The target was the FAD assembly factor SdhE from Gammaproteobacteria.

Target sequence: MTPEEKKRRLVWQCRRGLKETDVVLNAYLDEHFLTATAEHQALFERLLACQDADMFEWFTGRTVPDDRELDAFVRHMLALLGRKD

Starting minibinder sequence: SLSFEERLRRVHDAGGFKDQIKAVIADEAFEVYEEYLRENGLPQDSEEEFQELAEFLDRLYNRLYDGLPPDFSAEDLLRMWERIKRAMIRYLQ

Modelled complex:
């Protein structure tokens, strides 16, 4: 599956119904997903399998993911998007 | 590889949340969408057109999922998928 096909498959999944979460997920998908490493693309897909409540807390800085690799990826996303949480 | 029905049953049996179920359904919806375009000789939608389709499907999924009984079965999810598939095909014309 090409990165372009993966991006299109993820469009619907990035619609979570929470404004803060949707903004971060869609900005990353639109602006960074295609040029990301395969590792980061897989981490983004893994992130989308997480619960909305967890992502909200991570994106707003209230908690961090338990998994170190996912924690590092969330920090990377927010830094790329210029978000401070 | 696992069929769509098997993947949907597995996510249901594992106690998958609304968005985990959505991810399985979204993968299948994309396959059906791509096959529809190919079978009808249609070009890929513009980014804006595809965003509109995603929005339509998301609203439909949320409405149908919210209408499920609290103890819904994997069969309930398969029936929900059939409704989503029919609506998507009608949308695509």
């Amino acid at each position: 599956m090409t990165p372009e096909e993966k991006k299109r498959r993820l469009v619907w999944q990035c619609r979570r119904g929470l404004k803060e979460t949707d903004v971060v997920l869609n900005a990353y998908l639109d602006e960074h997903f295609l040029t990301a490493t395969a590792e980061h693309q897989a981490l983004f897909e893994r992130l989308l399998a997480c619960q909305d409540a967890d992502m909200f807390e991570w994106f707003t800085g209230r908690t961090v993911p338990d998994d170190r690799e996912l924690d590092a990826f969330v920090r990377h996303m927010l830094a790329l998007l210029g978000r401070k949480d | 590889s696992l069929s769509f029905e098997e993947r949907l049953r597995r996510v249901h049996d594992a106690g998958g949340f609304k968005d985990q179920i959505k991810a399985v359904i979204a993968d299948e919806a994309f396959e059906v969408y791509e096959e529809y375009l190919r079978e009808n000789g249609l070009p890929q939608d513009s980014e804006e057109e595809f965003q509109e389709l995603a929005e339509f499907l998301d609203r439909l999924y949320n409405r149908l999922y919210d209408g499920l009984p609290p103890d819904f079965s994997a069969e309930d999810l398969l029936r929900m998928w059939e409704r989503i598939k029919r609506a998507m095909i009608r949308y695509l014309q």

All structures and effects on binding described here were computed rather than measured, and are at best plausible estimates.

The first candidate carried F50E, in the third helix of the binder. The starting design had no reliably modelled position on the target, so no contacts could be assigned to Phe50. With this edit, predicted affinity fell. The variant could not be placed either, which left the decline unexplained, and the starting design remained the current lead.

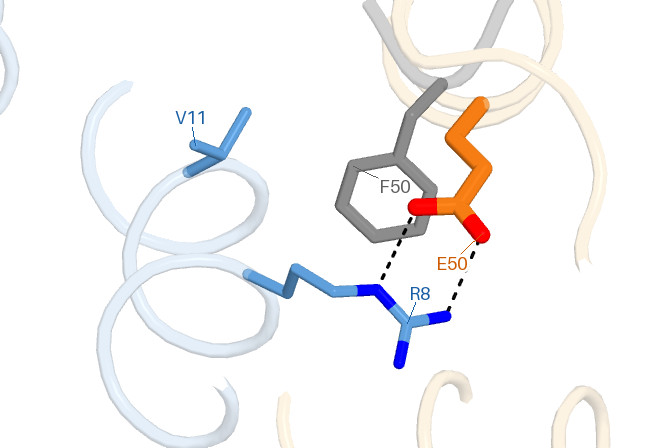
F50E is shown near target Arg8 and Val11, with the old side chain in gray, the new one in orange and target residues in blue. These views use one predicted model apiece and draw its polar contacts as dashes; only those that persist from model to model count as bonds in the text.

E34W put a large aromatic ring in the binder's second helix, replacing a glutamate whose partners were likewise unknown. The modelled interaction between the target and this variant suffered. Again no dependable complex emerged to suggest why, and the edit was dropped.

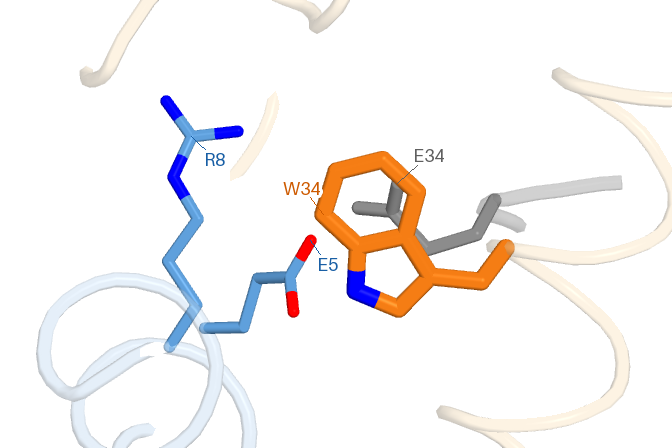
E34W is shown with target Glu5 and Arg8.

A54V enlarged binder Ala54, a third-helix residue with no assignable contacts. Swapping it in left the design a far stronger binder in the prediction, now with a well-defined position on the target. Val54 lay against target Val11, Trp12 and Arg15, and its branched, nonpolar side chain probably filled a space that a single methyl group could not. This candidate became the current lead.

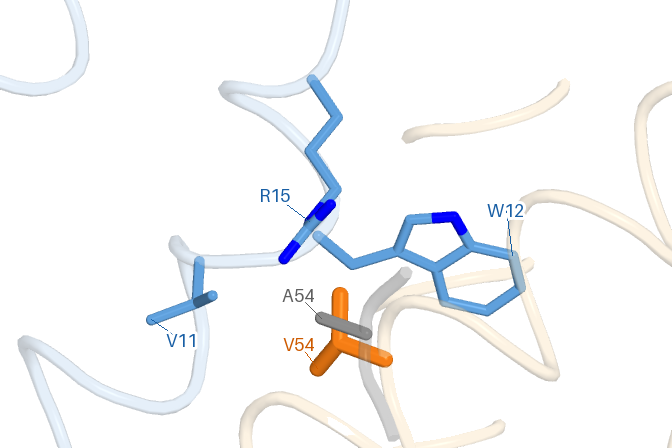
A54V is shown with target Val11, Trp12 and Arg15.

The binder was next modified through K22I. In the second helix, Lys22 had rested on target Trp12 and hydrogen-bonded to the backbone of Trp12 and Arg15. Computed affinity fell, and the lysine was kept. Ile22 still touched Trp12 but could not donate those bonds. Binder Asp19 also lost its salt bridge to target Arg16 while gaining contacts with target Gln51 and Asp52, and binder Phe17 left target Cys50. The lysine's amino group thus seemed to hold this region in register.

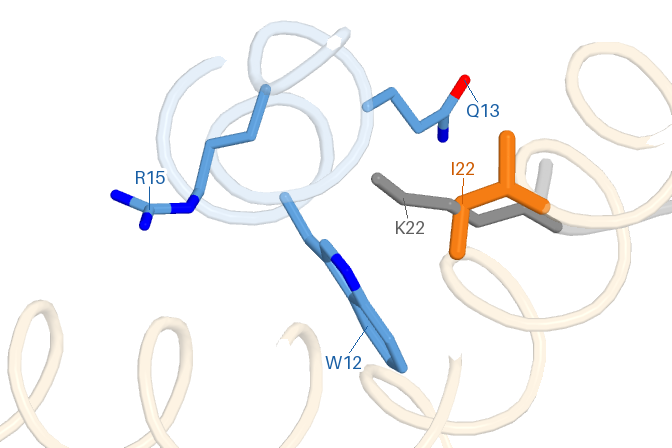
K22I is shown with target Trp12, Gln13 and Arg15.

D19S removed a charge from the same helix, where binder Asp19 had paired with target Arg16 but also sat close to the negative target Asp52. The predicted interaction benefited, and the edit was carried forward. Ser19 only grazed target Arg16, Cys50 and Asp52, so relief from repulsion may have been worth more than the lost salt bridge.

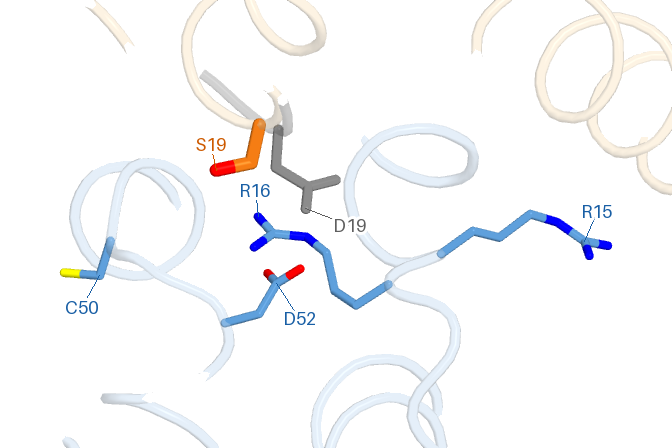
D19S is shown with target Arg15, Arg16, Cys50 and Asp52.

The next candidate combined S19I, A29M and F50D. Binder Ser19 had lightly touched target Arg16, Cys50 and Asp52; Ala29, further along the second helix, had met target Trp12; and Phe50 had covered target Arg8 and Val11. Together the edits left a far weaker predicted binder, with no reliable placement, and none was kept. Crowding at the two small residues or loss of the aromatic ring could have been responsible, but their effects could not be separated.

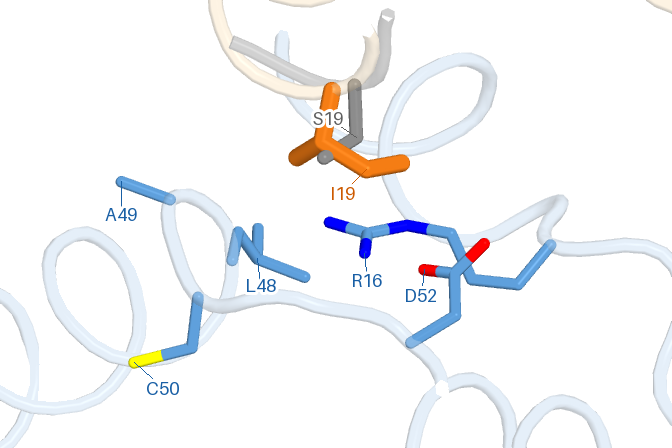
S19I is shown with target Arg16, Leu48, Ala49, Cys50 and Asp52, with the variant laid onto the earlier design's pose.

E55D shortened a third-helix glutamate that had made only glancing contact with target Arg15. The binder's expected affinity held steady. Asp55 formed a salt bridge with that arginine, but such pairs often yield little when water competes for both charges, which may have been the case here. The current lead retained Glu55.

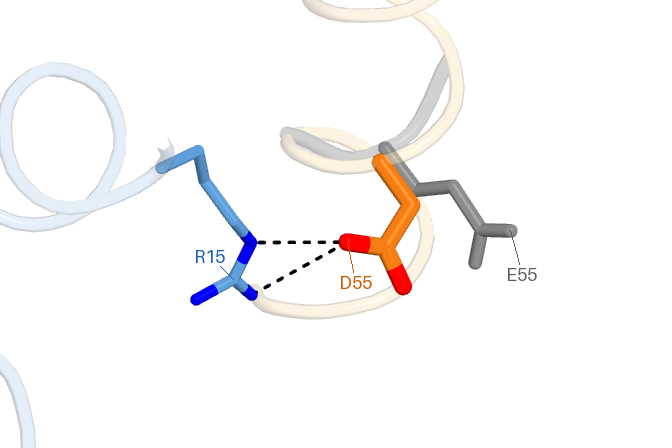
E55D is shown with target Arg15.

One helical turn further on, D58V replaced an aspartate that had hydrogen-bonded to target Trp12 and lain against both Trp12 and Arg15. The modelled interaction suffered greatly, and the edit was discarded. Val58 touched the same two residues but lacked the hydrogen bond. Bonds from binder Gln20 to the backbone of target Ala49, and from the backbone of binder Asp45 to target Arg8, disappeared too. An acceptor for the tryptophan's ring NH therefore appeared to help seat the whole binder.

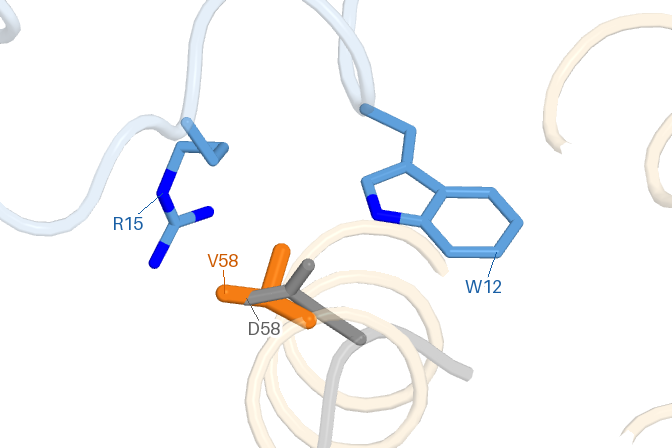
D58V is shown with target Trp12 and Arg15.

F17D altered the loop before the second helix, where binder Phe17 had leaned on target Cys50 and Gln51. Swapping in aspartate gave a stronger predicted binder, which became the current lead. Asp17 kept the Gln51 contact and hydrogen-bonded to the backbone of target Asp52, despite their like charges. Binder Ser19 now pressed against target Arg16 and bonded to Asp52, while binder Gln20 reached Cys50. This closer polar fit presumably outweighed the repulsion.

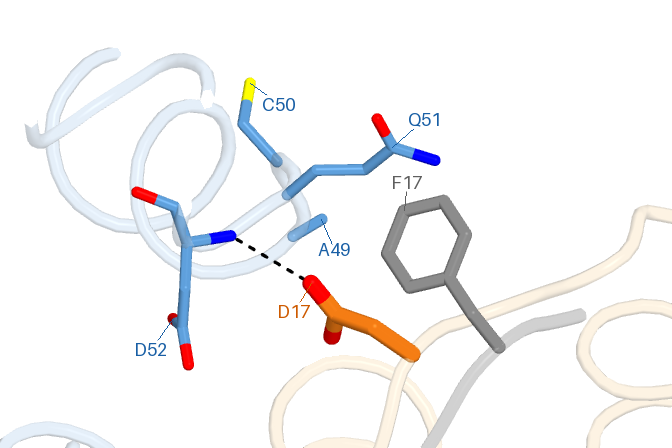
F17D is shown with target Ala49, Cys50, Gln51 and Asp52.

In the loop between the second and third helices, the binder was modified through S46Y, at a serine that had just brushed target Arg8. Predicted affinity fell, so Ser46 stayed. Tyr46 lay along Arg8 and hydrogen-bonded to it, and binder Glu47 no longer sat near the like-charged target Glu4, but the backbone of binder Asp45 lost its bond to Arg8. The tyrosine may have displaced a better interaction than it supplied.

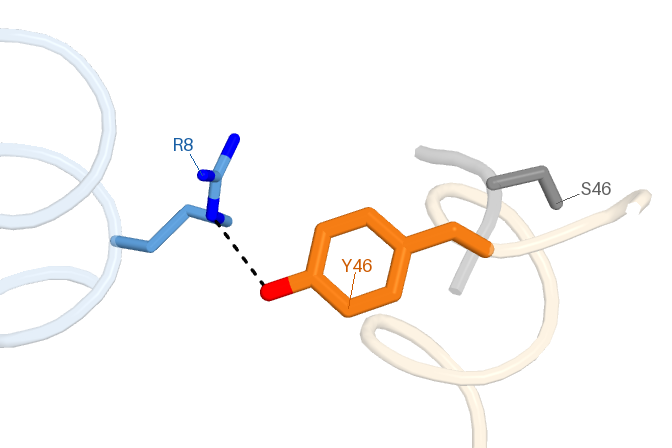
S46Y is shown with target Arg8.

F50Y added a hydroxyl to the binder ring that covered target Arg8 and Val11. The computed interaction was essentially unaffected, and the edit was not adopted. Tyr50 preserved both contacts and bonded to the Arg8 backbone, while binder Glu47 was again clear of target Glu4. The ring common to both residues probably did most of the work.

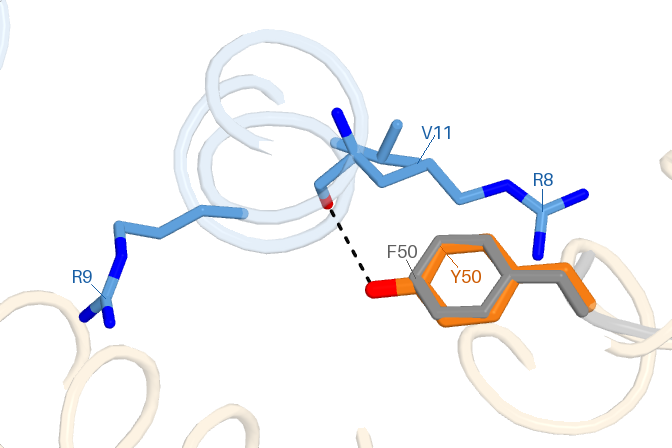
F50Y is shown with target Arg8, Arg9 and Val11.

Q44E placed a charge on a binder loop residue that had been in marginal contact with target Glu5 and Arg8. The swap left an about equally good binder in the prediction, and Gln44 was retained. Glu44 formed a salt bridge with Arg8 but also approached the negative Glu5, so attraction and repulsion may have cancelled. The separation of binder Glu47 from target Glu4 again brought no evident gain.

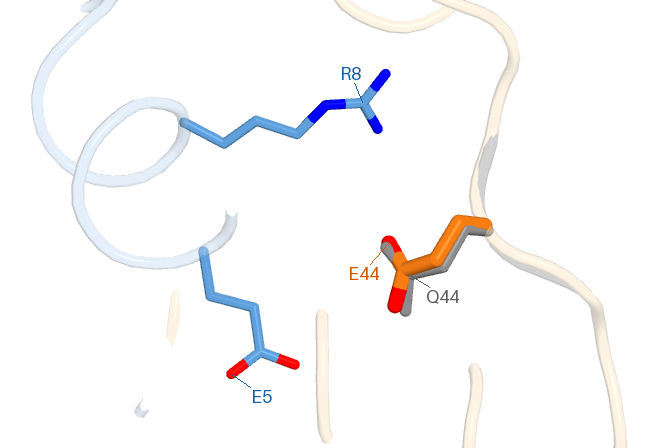
Q44E is shown with target Glu5 and Arg8.

A23G, E34L and D45R were then introduced together. In the binder's second helix, Ala23 had contacted target Gln13 and Glu34 had lain near the like-charged target Glu5; in the loop, Asp45 had bonded to target Arg8 through its backbone. Predicted affinity rose, and all three edits entered the current lead. Gly23 scarcely reached Gln13, Leu34 settled against Glu5, and Arg45 preserved the backbone bond. Binder Phe30 also gained contact with target Met1, and binder Gln44 a hydrogen bond to Arg8. Trading repulsion for packing at position 34 was a plausible contribution, although no variant isolated it.

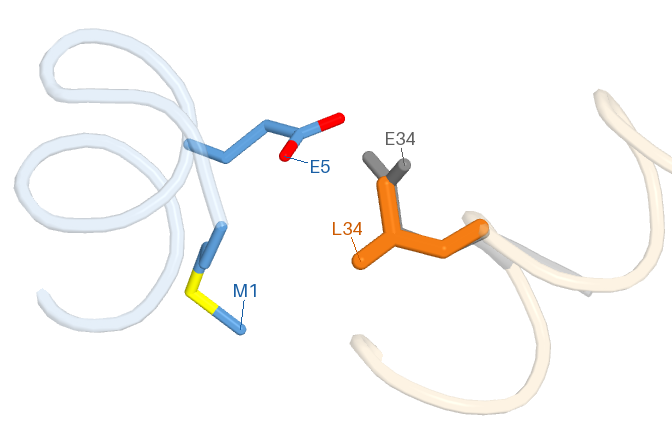
E34L is shown with target Met1 and Glu5.

D27N neutralised a second-helix aspartate that had formed a salt bridge with target Arg9 and a hydrogen bond with target Gln13. The predicted interaction suffered severely, and the binder could no longer be positioned with confidence. Because asparagine is nearly the same size and shape, the loss pointed to a need for the charged carboxylate, and Asp27 was kept.

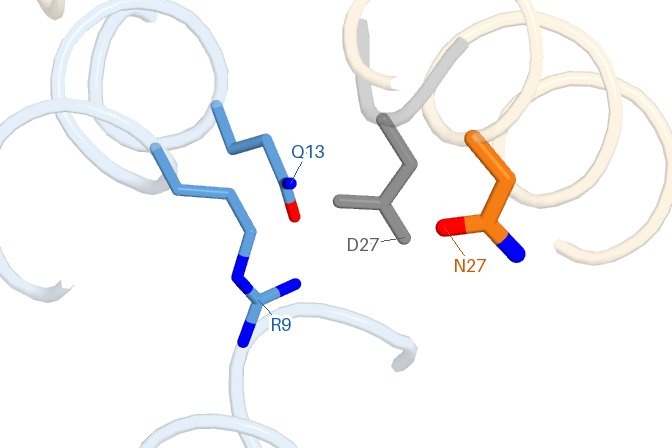
D27N is shown with target Arg9 and Gln13, with the variant superimposed on the earlier design's pose.

Another candidate combined I25T, A29K and D58L. Binder Ile25, Ala29 and Asp58 had all bordered target Trp12, with Asp58 also bonding to it and touching target Arg15. These swaps left a much weaker binder in the model, without a dependable placement, and were rejected. Leucine, like valine before it, could not accept the hydrogen bond at position 58. However, reduced nonpolar surface at position 25 or a long, charged side chain at position 29 could also have contributed.

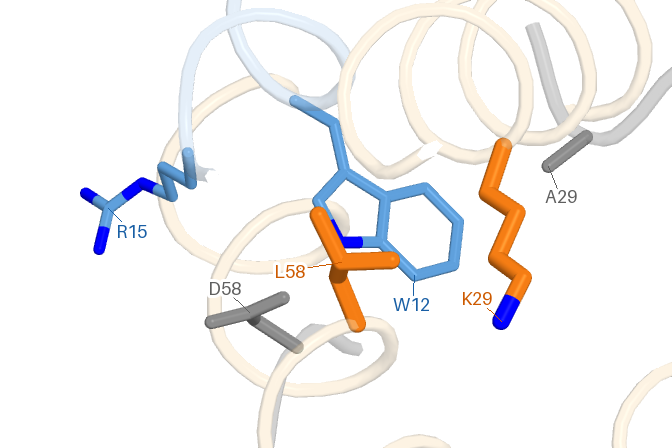
D58L and A29K are shown with target Trp12 and Arg15, with the variant laid onto the earlier design's pose.

Through D58E, the binder's acidic partner for target Trp12 and Arg15 was lengthened by one methylene group. Expected affinity held steady, and the current lead was unchanged. Glu58 maintained the hydrogen bond and packing with Trp12 but left Arg15, which bonded to the binder's own Gln51. Set beside D58V, this suggested that the bond to Trp12 mattered more than the exact length of the side chain.

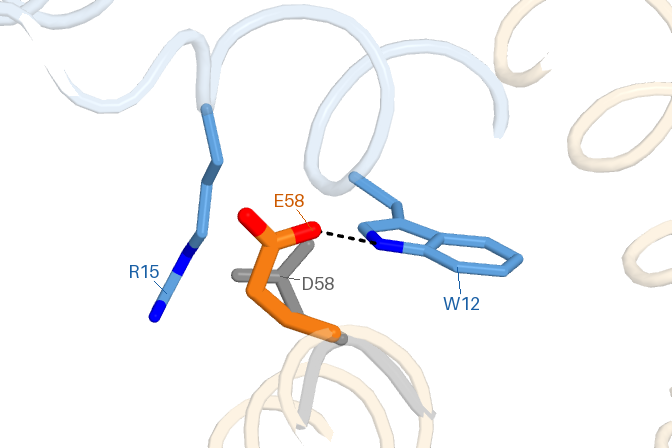
D58E is shown with target Trp12 and Arg15.

Q44P replaced the loop glutamine that, in the current lead, hydrogen-bonded to both target Glu5 and Arg8. The modelled interaction suffered heavily, no trustworthy complex was obtained, and the edit was set aside. Proline could make neither side-chain bond. Since glutamate had been tolerated here in an earlier lead, proline's rigid ring may also have distorted the loop that presented the backbone of binder Arg45 to Arg8.

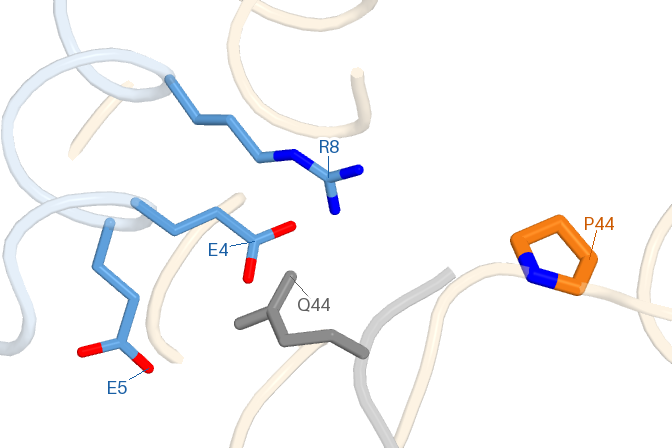
Q44P is shown with target Glu4, Glu5 and Arg8, with the variant superimposed on the earlier design's pose.

The best design overall was the candidate that added A23G, E34L and D45R to the earlier A54V, D19S and F17D. It was predicted to bind far better than the starting design, through a confidently modelled interface.

Final sequence: SLSFEERLRRVHDAGGDKSQIKGVIADEAFEVYLEYLRENGLPQRSEEEFQELVEFLDRLYNRLYDGLPPDFSAEDLLRMWERIKRAMIRYLQ

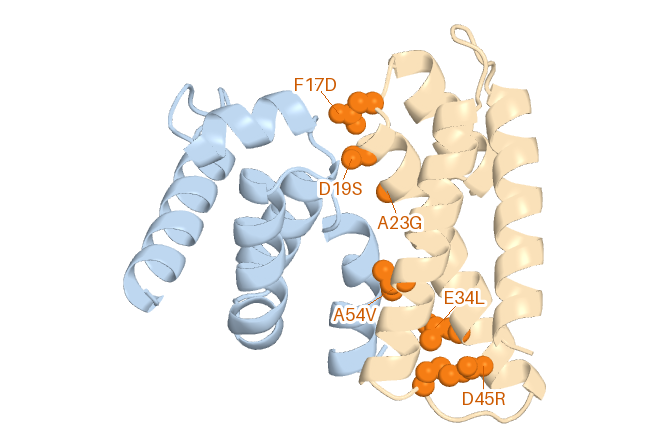
The whole final complex is shown with the target in pale blue, the binder in pale orange and the side chains that differ from the start as orange spheres.

Taken together, the predictions favored a binder that enclosed target Trp12. Binder Ile25, Ala26, Ala29, Val54, Leu57 and Tyr61 supplied a largely nonpolar surround, in which valine at position 54 was much preferred to alanine. Two polar residues completed it: Lys22, bonding to the target backbone, and an acid at position 58, either aspartate or glutamate, bonding to the tryptophan. Hydrophobic replacements at either position lowered predicted affinity even when they preserved the packing.

Around target Arg8 and Arg9, the predictions favored a carboxylate at binder position 27, an aromatic ring at position 50, and a loop whose backbone at position 45 could reach Arg8. Binder Phe30 and Leu34 added packing in this region and Glu47 a salt bridge, though their individual contributions were not established. Asparagine at position 27, proline at 44 and tyrosine at 46 were all substitutions to avoid.

Facing the target loops that held Arg16 and Cys50 to Asp52, the models preferred short polar side chains, namely binder Asp17 and Ser19, alongside Gln20. More generally, an extra salt bridge or hydrogen bond, as at binder positions 44, 50 and 55, did not by itself improve predicted binding. The favored designs combined close nonpolar packing around the target's tryptophan with preservation of the polar anchors on either side.